# Nanobody substitutions against a helix-turn-helix protein

The target, a helix-turn-helix domain-containing protein from Pseudomonadota: MNKATSAEVFPPGEFLREELEARHWTQTELAGIIGCPVRIINKIILGKKSITQKIAIQLGESLGTGPEVWMNLESQFQFSKHAVLASDHR

The starting nanobody: EVKLVESGGGLVQPGGSLRLSCAASGSTSRIYFMGWYRQTPGKQRDLVADISRSGRTRYGDSVKGRFTISRDNTKNTVYLQMNSLKPEDTAVYYCYGFDLLLGNYWGQGTQVTVSS

Folding the sequences together gives this model.
Amino acid sequence: MNKATSAEVFPPGEFLREELEARHWTQTELAGIIGCPVRIINKIILGKKSITQKIAIQLGESLGTGPEVWMNLESQFQFSKHAVLASDHR
Amino acid sequence: EVKLVESGGGLVQPGGSLRLSCAASGSTSRIYFMGWYRQTPGKQRDLVADISRSGRTRYGDSVKGRFTISRDNTKNTVYLQMNSLKPEDTAVYYCYGFDLLLGNYWGQGTQVTVSS
């Protein structure tokens, strides 16, 4: 494997929550900065909504990370979710 | 660049305790998670515990209730208190850090041996 991974990977919303806490931003403030409904930010943070390419671009610009980190986190999460679901039936 | 330095490993009898420490140095303001994985020969590396910058914790099922992770953000140091140690806990314990932009960082590993 290219990197060591755990069997349990955090949803991308956990990284977003940590970033907001480090910046002392509310979800409402982030929603205003990127121009989306706060409900969308909340669902992403709760793990109820995936980060789309559009949202990744908006997050990357507002947080200064670039969009690719958010897409990569989402992809790693989806891959680990499928791997966990399949592990008992391999 | 981030460097992780582990300490606290060693030999202990079953039922004993050890405390591992891992200090991060370098550009550390963005380390989201710090923690510990362990590996026995011939097996994959397994999560032992990790803790976020804000104090949110995860534990592997086999150590829950026996191990406690804590973090001192002012020192960029994570601690693992290991109680009620069993022979099955024998492994190399790797300090782990995750940075949002730079990815995963691993320590050199410290041997923990639980044996009579």

Numbering is sequential along each chain. The target site includes a loop carrying Glu8, Val9 and Phe10, a helix where Phe15 lies among Glu14, Glu18 and Glu19, and a largely hydrophobic patch around Thr65, Val69, Trp70 and Leu73.

Each binding verdict rests on a predicted interface, so structures and outcomes alike are computed, not measured. Every mutant is compared with its parent, the best design so far. The starting nanobody has no reliable placement on the target.

## CDR1 and CDR2 at the target's Phe10 and acidic helix

Note: F33I in CDR1 with S52N in CDR2 is expected to strengthen the complex. The binder now has a defined pose, with its Ile33 against target Phe10 and Phe15. Its Asn52 touches target Phe10 and hydrogen-bonds to Glu14 and Glu18. Neither substitution can be credited alone, and both carry forward.

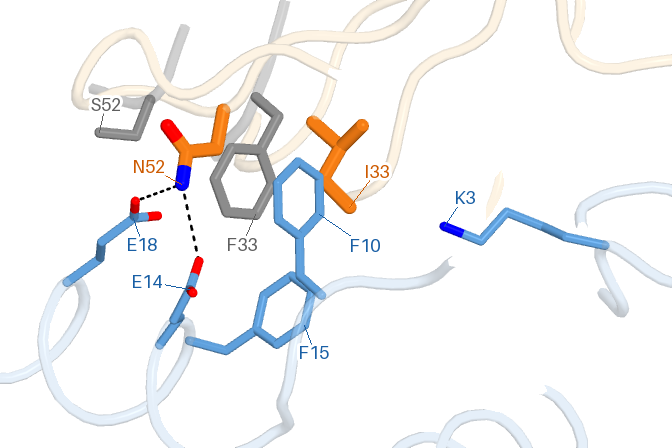
F33I and S52N near target Phe10, Glu14, Phe15 and Glu18, with old side chains gray, new ones orange and target residues blue. Each close-up shows one of several predicted models, with close polar atoms joined by dashes; some don't hold up in repeat predictions, and the text doesn't count them.

Modeling suggests that, upon I33M, the binder loses affinity. The fit against target Phe10 and Phe15 gives way to an uncertain pose. Methionine is also hydrophobic, so isoleucine's compact, branched shape probably matters, and the parent keeps it.

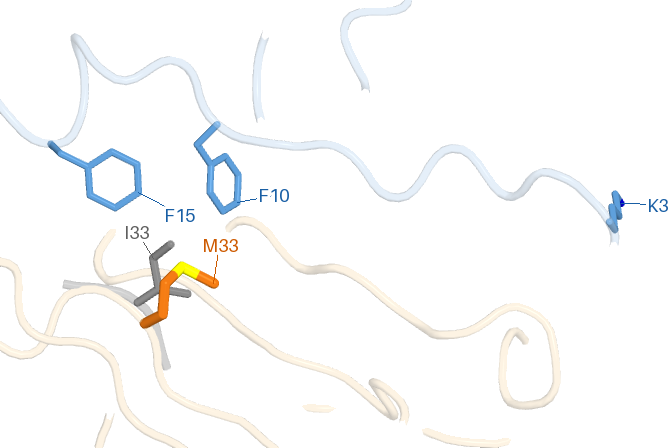
I33M beside target Phe10 and Phe15.

The predicted grip of the R30G and S54M mutant is far looser than before, with no dependable pose. In the parent, Arg30 forms a salt bridge with target Glu19 despite nearby Arg23, while binder Ser54 only grazes target Arg17 and Glu18. Losing the bridge is a plausible cost, though the methionine may contribute.

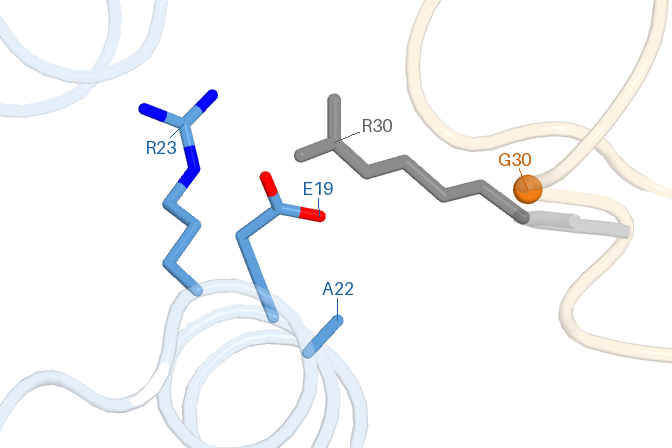
R30G laid onto the parent's pose, with target Glu19, Ala22 and Arg23.

## The rim, from target Gly64 to Glu18

Entry for L101W, in CDR3: a predicted improvement on the parent. Leucine rests only on target Thr65. Tryptophan keeps that contact, reaches target Glu19 and hydrogen-bonds to the Gly64 backbone. Its broad ring and NH donor seem to outweigh a lost contact between binder Asp50 and target Phe10. This mutant becomes the parent.

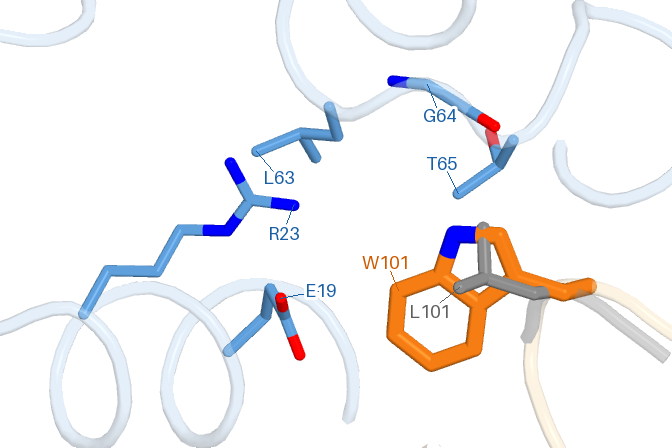
L101W beside target Glu19, Gly64 and Thr65.

Carrying S54V, the binder forms a modeled interaction weaker than the parent's. Serine and valine both just brush target Glu18, so the contacts do not explain the loss. The binder keeps Ser54.

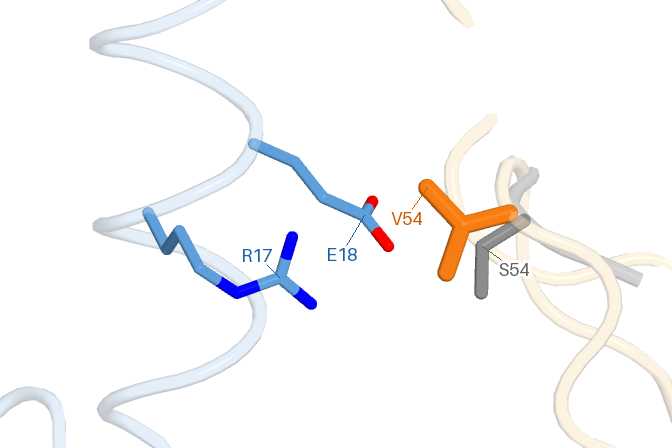
S54V near target Arg17 and Glu18.

Note: R30W with R53H is expected to weaken the complex. Binder position 30 trades its salt bridge to target Glu19 and contact with Ala22 for packing on Phe15, while binder position 53 loses its faint touch on target Glu18. The binder shifts toward target Asn72, Leu73 and Gln76, and its Tyr32 and Ile33 leave target Glu19 and Phe15, respectively. The new contacts apparently fail to replace the old.

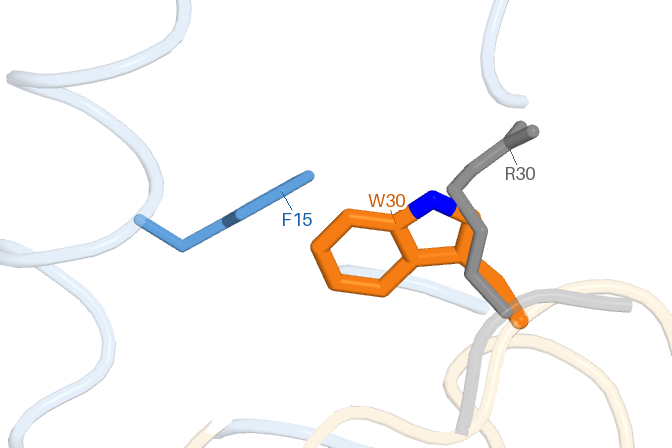
R30W near target Phe15, with the parent laid onto the new pose.

Modeling suggests that, upon N52T and R53N, the binder loses much of its affinity. The parent's Asn52 lies against target Phe10 and its Arg53 skims Glu18, whereas the mutant cannot be placed reliably. Altered packing, less positive charge near an acidic helix, or both could be responsible.

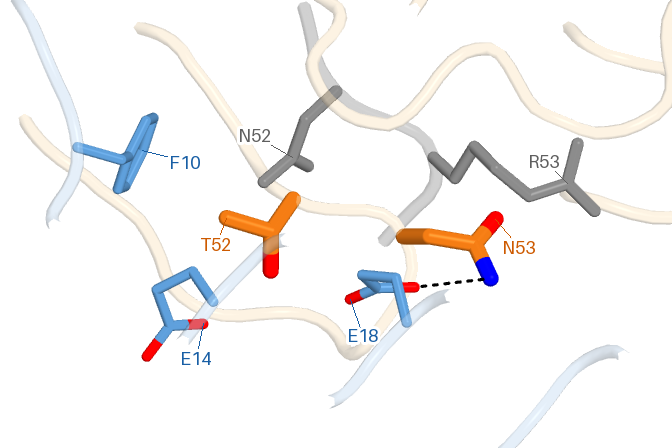
N52T and R53N near target Phe10, Glu14 and Glu18.

## The target's Glu8 loop and the surface around Phe15

With R58T and L100M, the computed grip is far looser than before. Binder Arg58 hydrogen-bonds to the target's Glu8 backbone and lies along Glu8 and Phe10, while threonine, probably too short, makes no lasting contact. Binder position 100 keeps target Trp70 but exchanges Thr65 for Val69, which binder Phe98 no longer touches. The two effects cannot be separated.

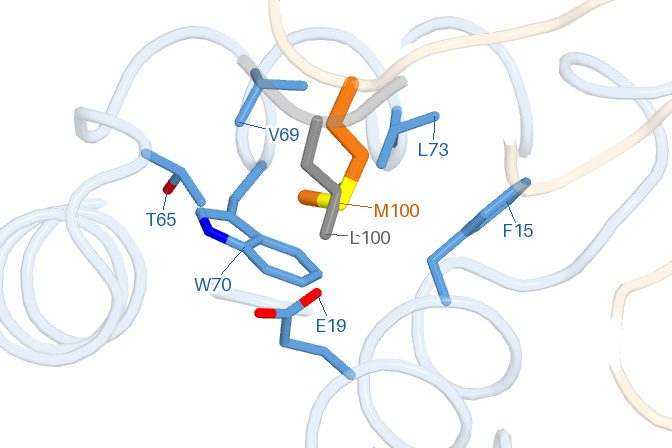
L100M among target Thr65, Val69 and Trp70.

Entry for I33W: a large predicted regression from the parent. No convincing pose remains. Tryptophan is probably too bulky for the space isoleucine fills against target Phe10 and Phe15.

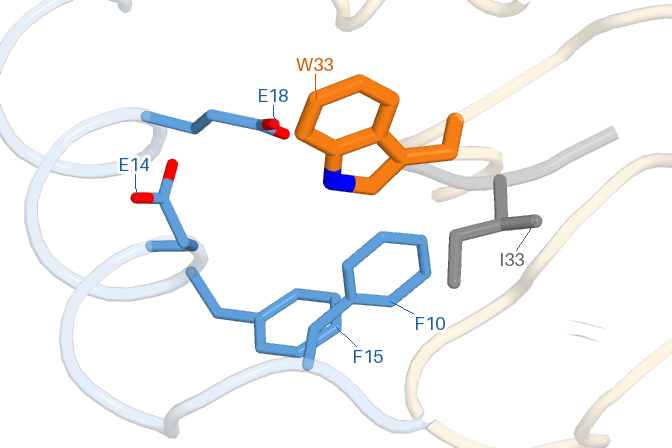
I33W near target Phe10, Glu14, Phe15 and Glu18.

Carrying Y32V and R58M, the binder is predicted to interact far more weakly than the parent, and its placement becomes uncertain. The parent's Tyr32 covers target Phe15, Glu18 and Glu19 and hydrogen-bonds to Glu19, while its Arg58 holds the target's Glu8 loop. Neither new side chain can donate those hydrogen bonds, but the pair does not show which change matters.

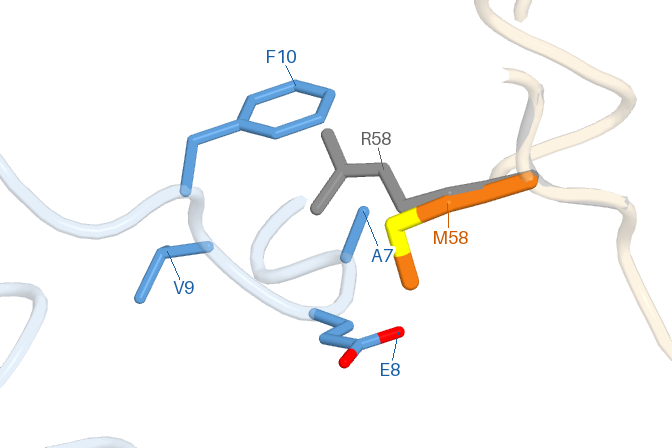
R58M laid onto the parent's pose, beside target Ala7, Glu8, Val9 and Phe10.

Note: F98Y in CDR3 is expected to weaken the complex. The ring stays on target Phe15 and Leu73 but loses Val69. A hydroxyl may be unwelcome on this nonpolar patch, even though binder Asp50 and Arg53 gain packing elsewhere.

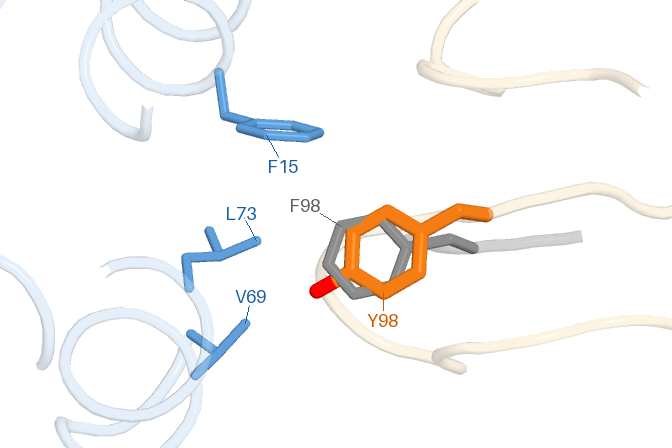
F98Y against target Phe15, Val69 and Leu73.

Modeling suggests that, upon Y32S, the binder gains a great deal of affinity. Serine keeps the contact with target Phe15 but gives up tyrosine's contacts with Glu18 and Glu19. The pose shifts, so that binder Asn52 packs against target Glu18 and the backbones of binder Arg53 and Ser54 hydrogen-bond to it. Removing the ring plausibly lets CDR2 settle onto that glutamate. Valine is also small, but its branching or the accompanying R58M may have prevented a similar gain. Y32S joins the parent.

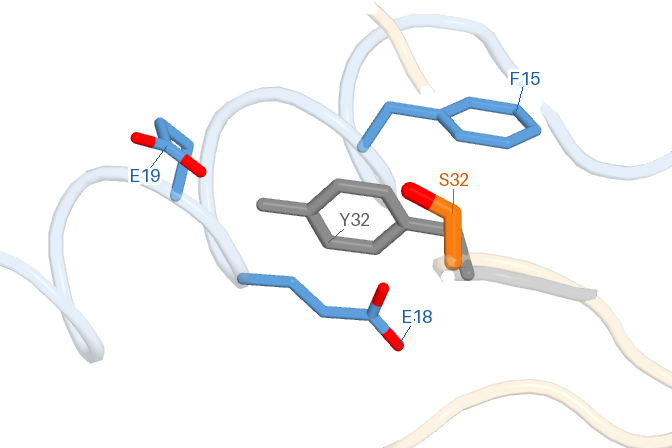
Y32S beside target Phe15, Glu18 and Glu19.

The L100Q mutant's predicted grip is far looser than before. Leucine nestles among target Phe15, Glu19, Thr65 and Trp70, and glutamine leaves no trustworthy pose. Burying a polar amide in this mostly hydrophobic spot is probably costly.

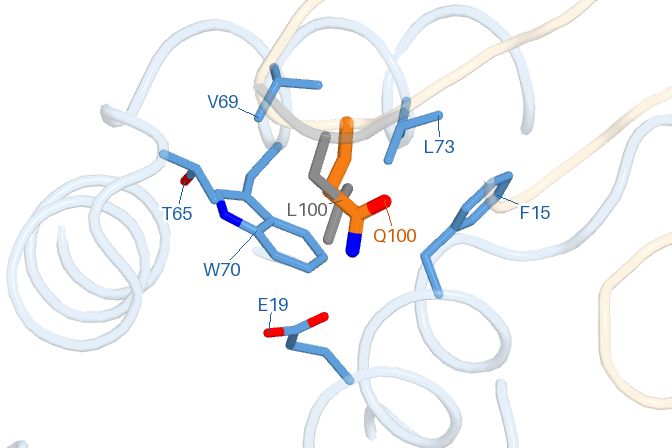
L100Q laid onto the parent's pose, among target Phe15, Glu19, Thr65 and Trp70.

Entry for F98L: a large computed regression from the parent. Leucine retains target Phe15 but misses Val69 and Leu73. The pose moves, and binder Leu100 loses target Glu19 and Thr65. Together with F98Y, this suggests a need for a side chain both broad and wholly nonpolar.

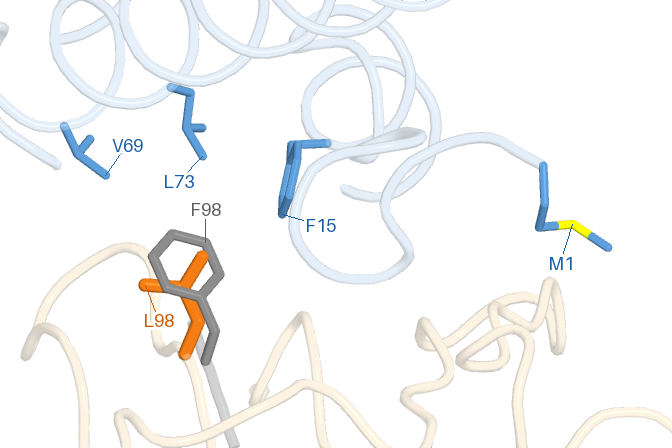
F98L with target Phe15, Val69 and Leu73.

## Around target Glu18 and Phe10

Carrying N52D, the binder forms a modeled interaction far weaker than the parent's. Asparagine touches target Phe10 and hydrogen-bonds to Glu18, whereas aspartate puts a negative charge beside Glu14 and Glu18. The pose shifts, binder Ser54 loses its bonds to target Glu18, and binder Arg56 approaches target Arg17. Since side-chain size hardly changes, repulsion and the missing donor are the likely causes.

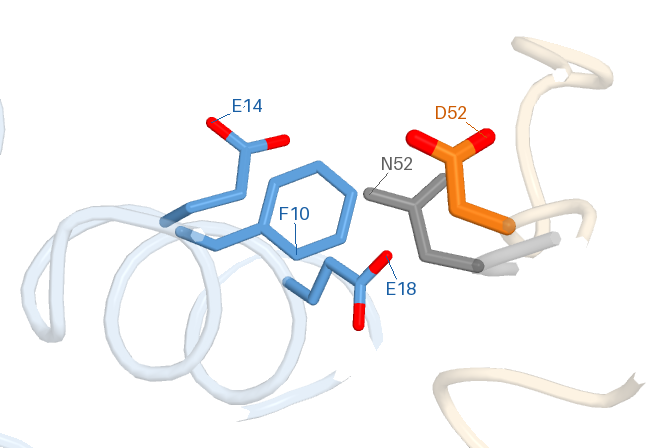
N52D near target Phe10, Glu14 and Glu18.

Note: R58F is expected to leave the complex about as strong as before. Phenylalanine preserves the packing along target Glu8, Val9 and Phe10 without arginine's bond to the Glu8 backbone. Covering the loop may matter more than that bond, although contacts also rearrange around target Glu18. The parent keeps Arg58.

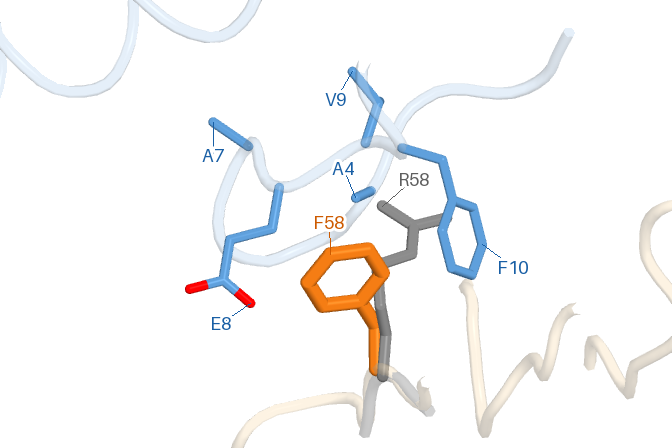
R58F along target Glu8, Val9 and Phe10.

Modeling suggests that, upon I33Y, the binder's affinity falls sharply. Tyrosine still meets target Phe10 and Phe15, but binder Arg30 leaves target Ala22, binder Asn52 leaves target Phe10, and binder Ser54 loses its backbone bond to target Glu18. Despite new contacts from binder Ser32 and Leu100, the larger ring seems to disturb the surrounding fit. The parent stands.

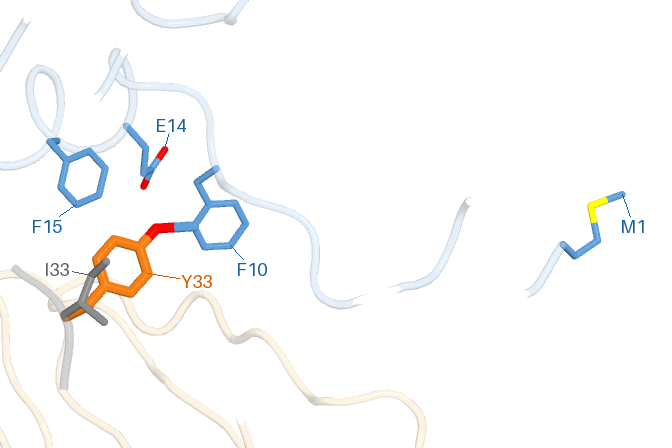
I33Y beside target Phe10, Glu14 and Phe15.

## The whole interface

The best design carries Y32S, F33I, S52N and L101W. Its modeled pose is confident, and it is predicted to bind far better than the starting nanobody.

Its sequence: EVKLVESGGGLVQPGGSLRLSCAASGSTSRISIMGWYRQTPGKQRDLVADINRSGRTRYGDSVKGRFTISRDNTKNTVYLQMNSLKPEDTAVYYCYGFDLWLGNYWGQGTQVTVSS

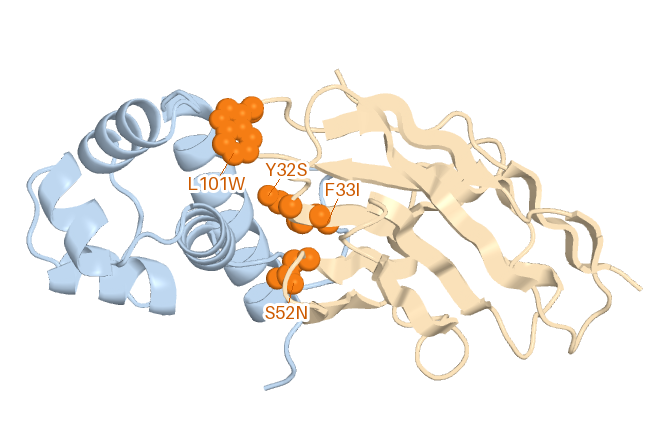
The final complex, with the target pale blue, the binder pale orange and side chains that differ from the start as orange spheres.

The predictions favor a closely fitted hydrophobic center around target Phe15. On the binder, that means a compact, branched Ile33, a nonpolar ring at Phe98 and an aliphatic Leu100, with Trp101 extending to the target's Gly64 loop.

They also favor a small binder Ser32 and hydrogen-bond donors at binder positions 52 to 54, facing target Glu18. Binder Arg30 and Arg56 pair with target Glu19 and Glu14, respectively, though neither is tested alone. At binder position 58, either arginine or phenylalanine covers the target's Glu8 loop.

The binder changes they disfavor are longer or bulkier side chains at 33, negative charge at 52, valine at 54, a hydroxyl or a smaller side chain at 98, and a polar amide at 100.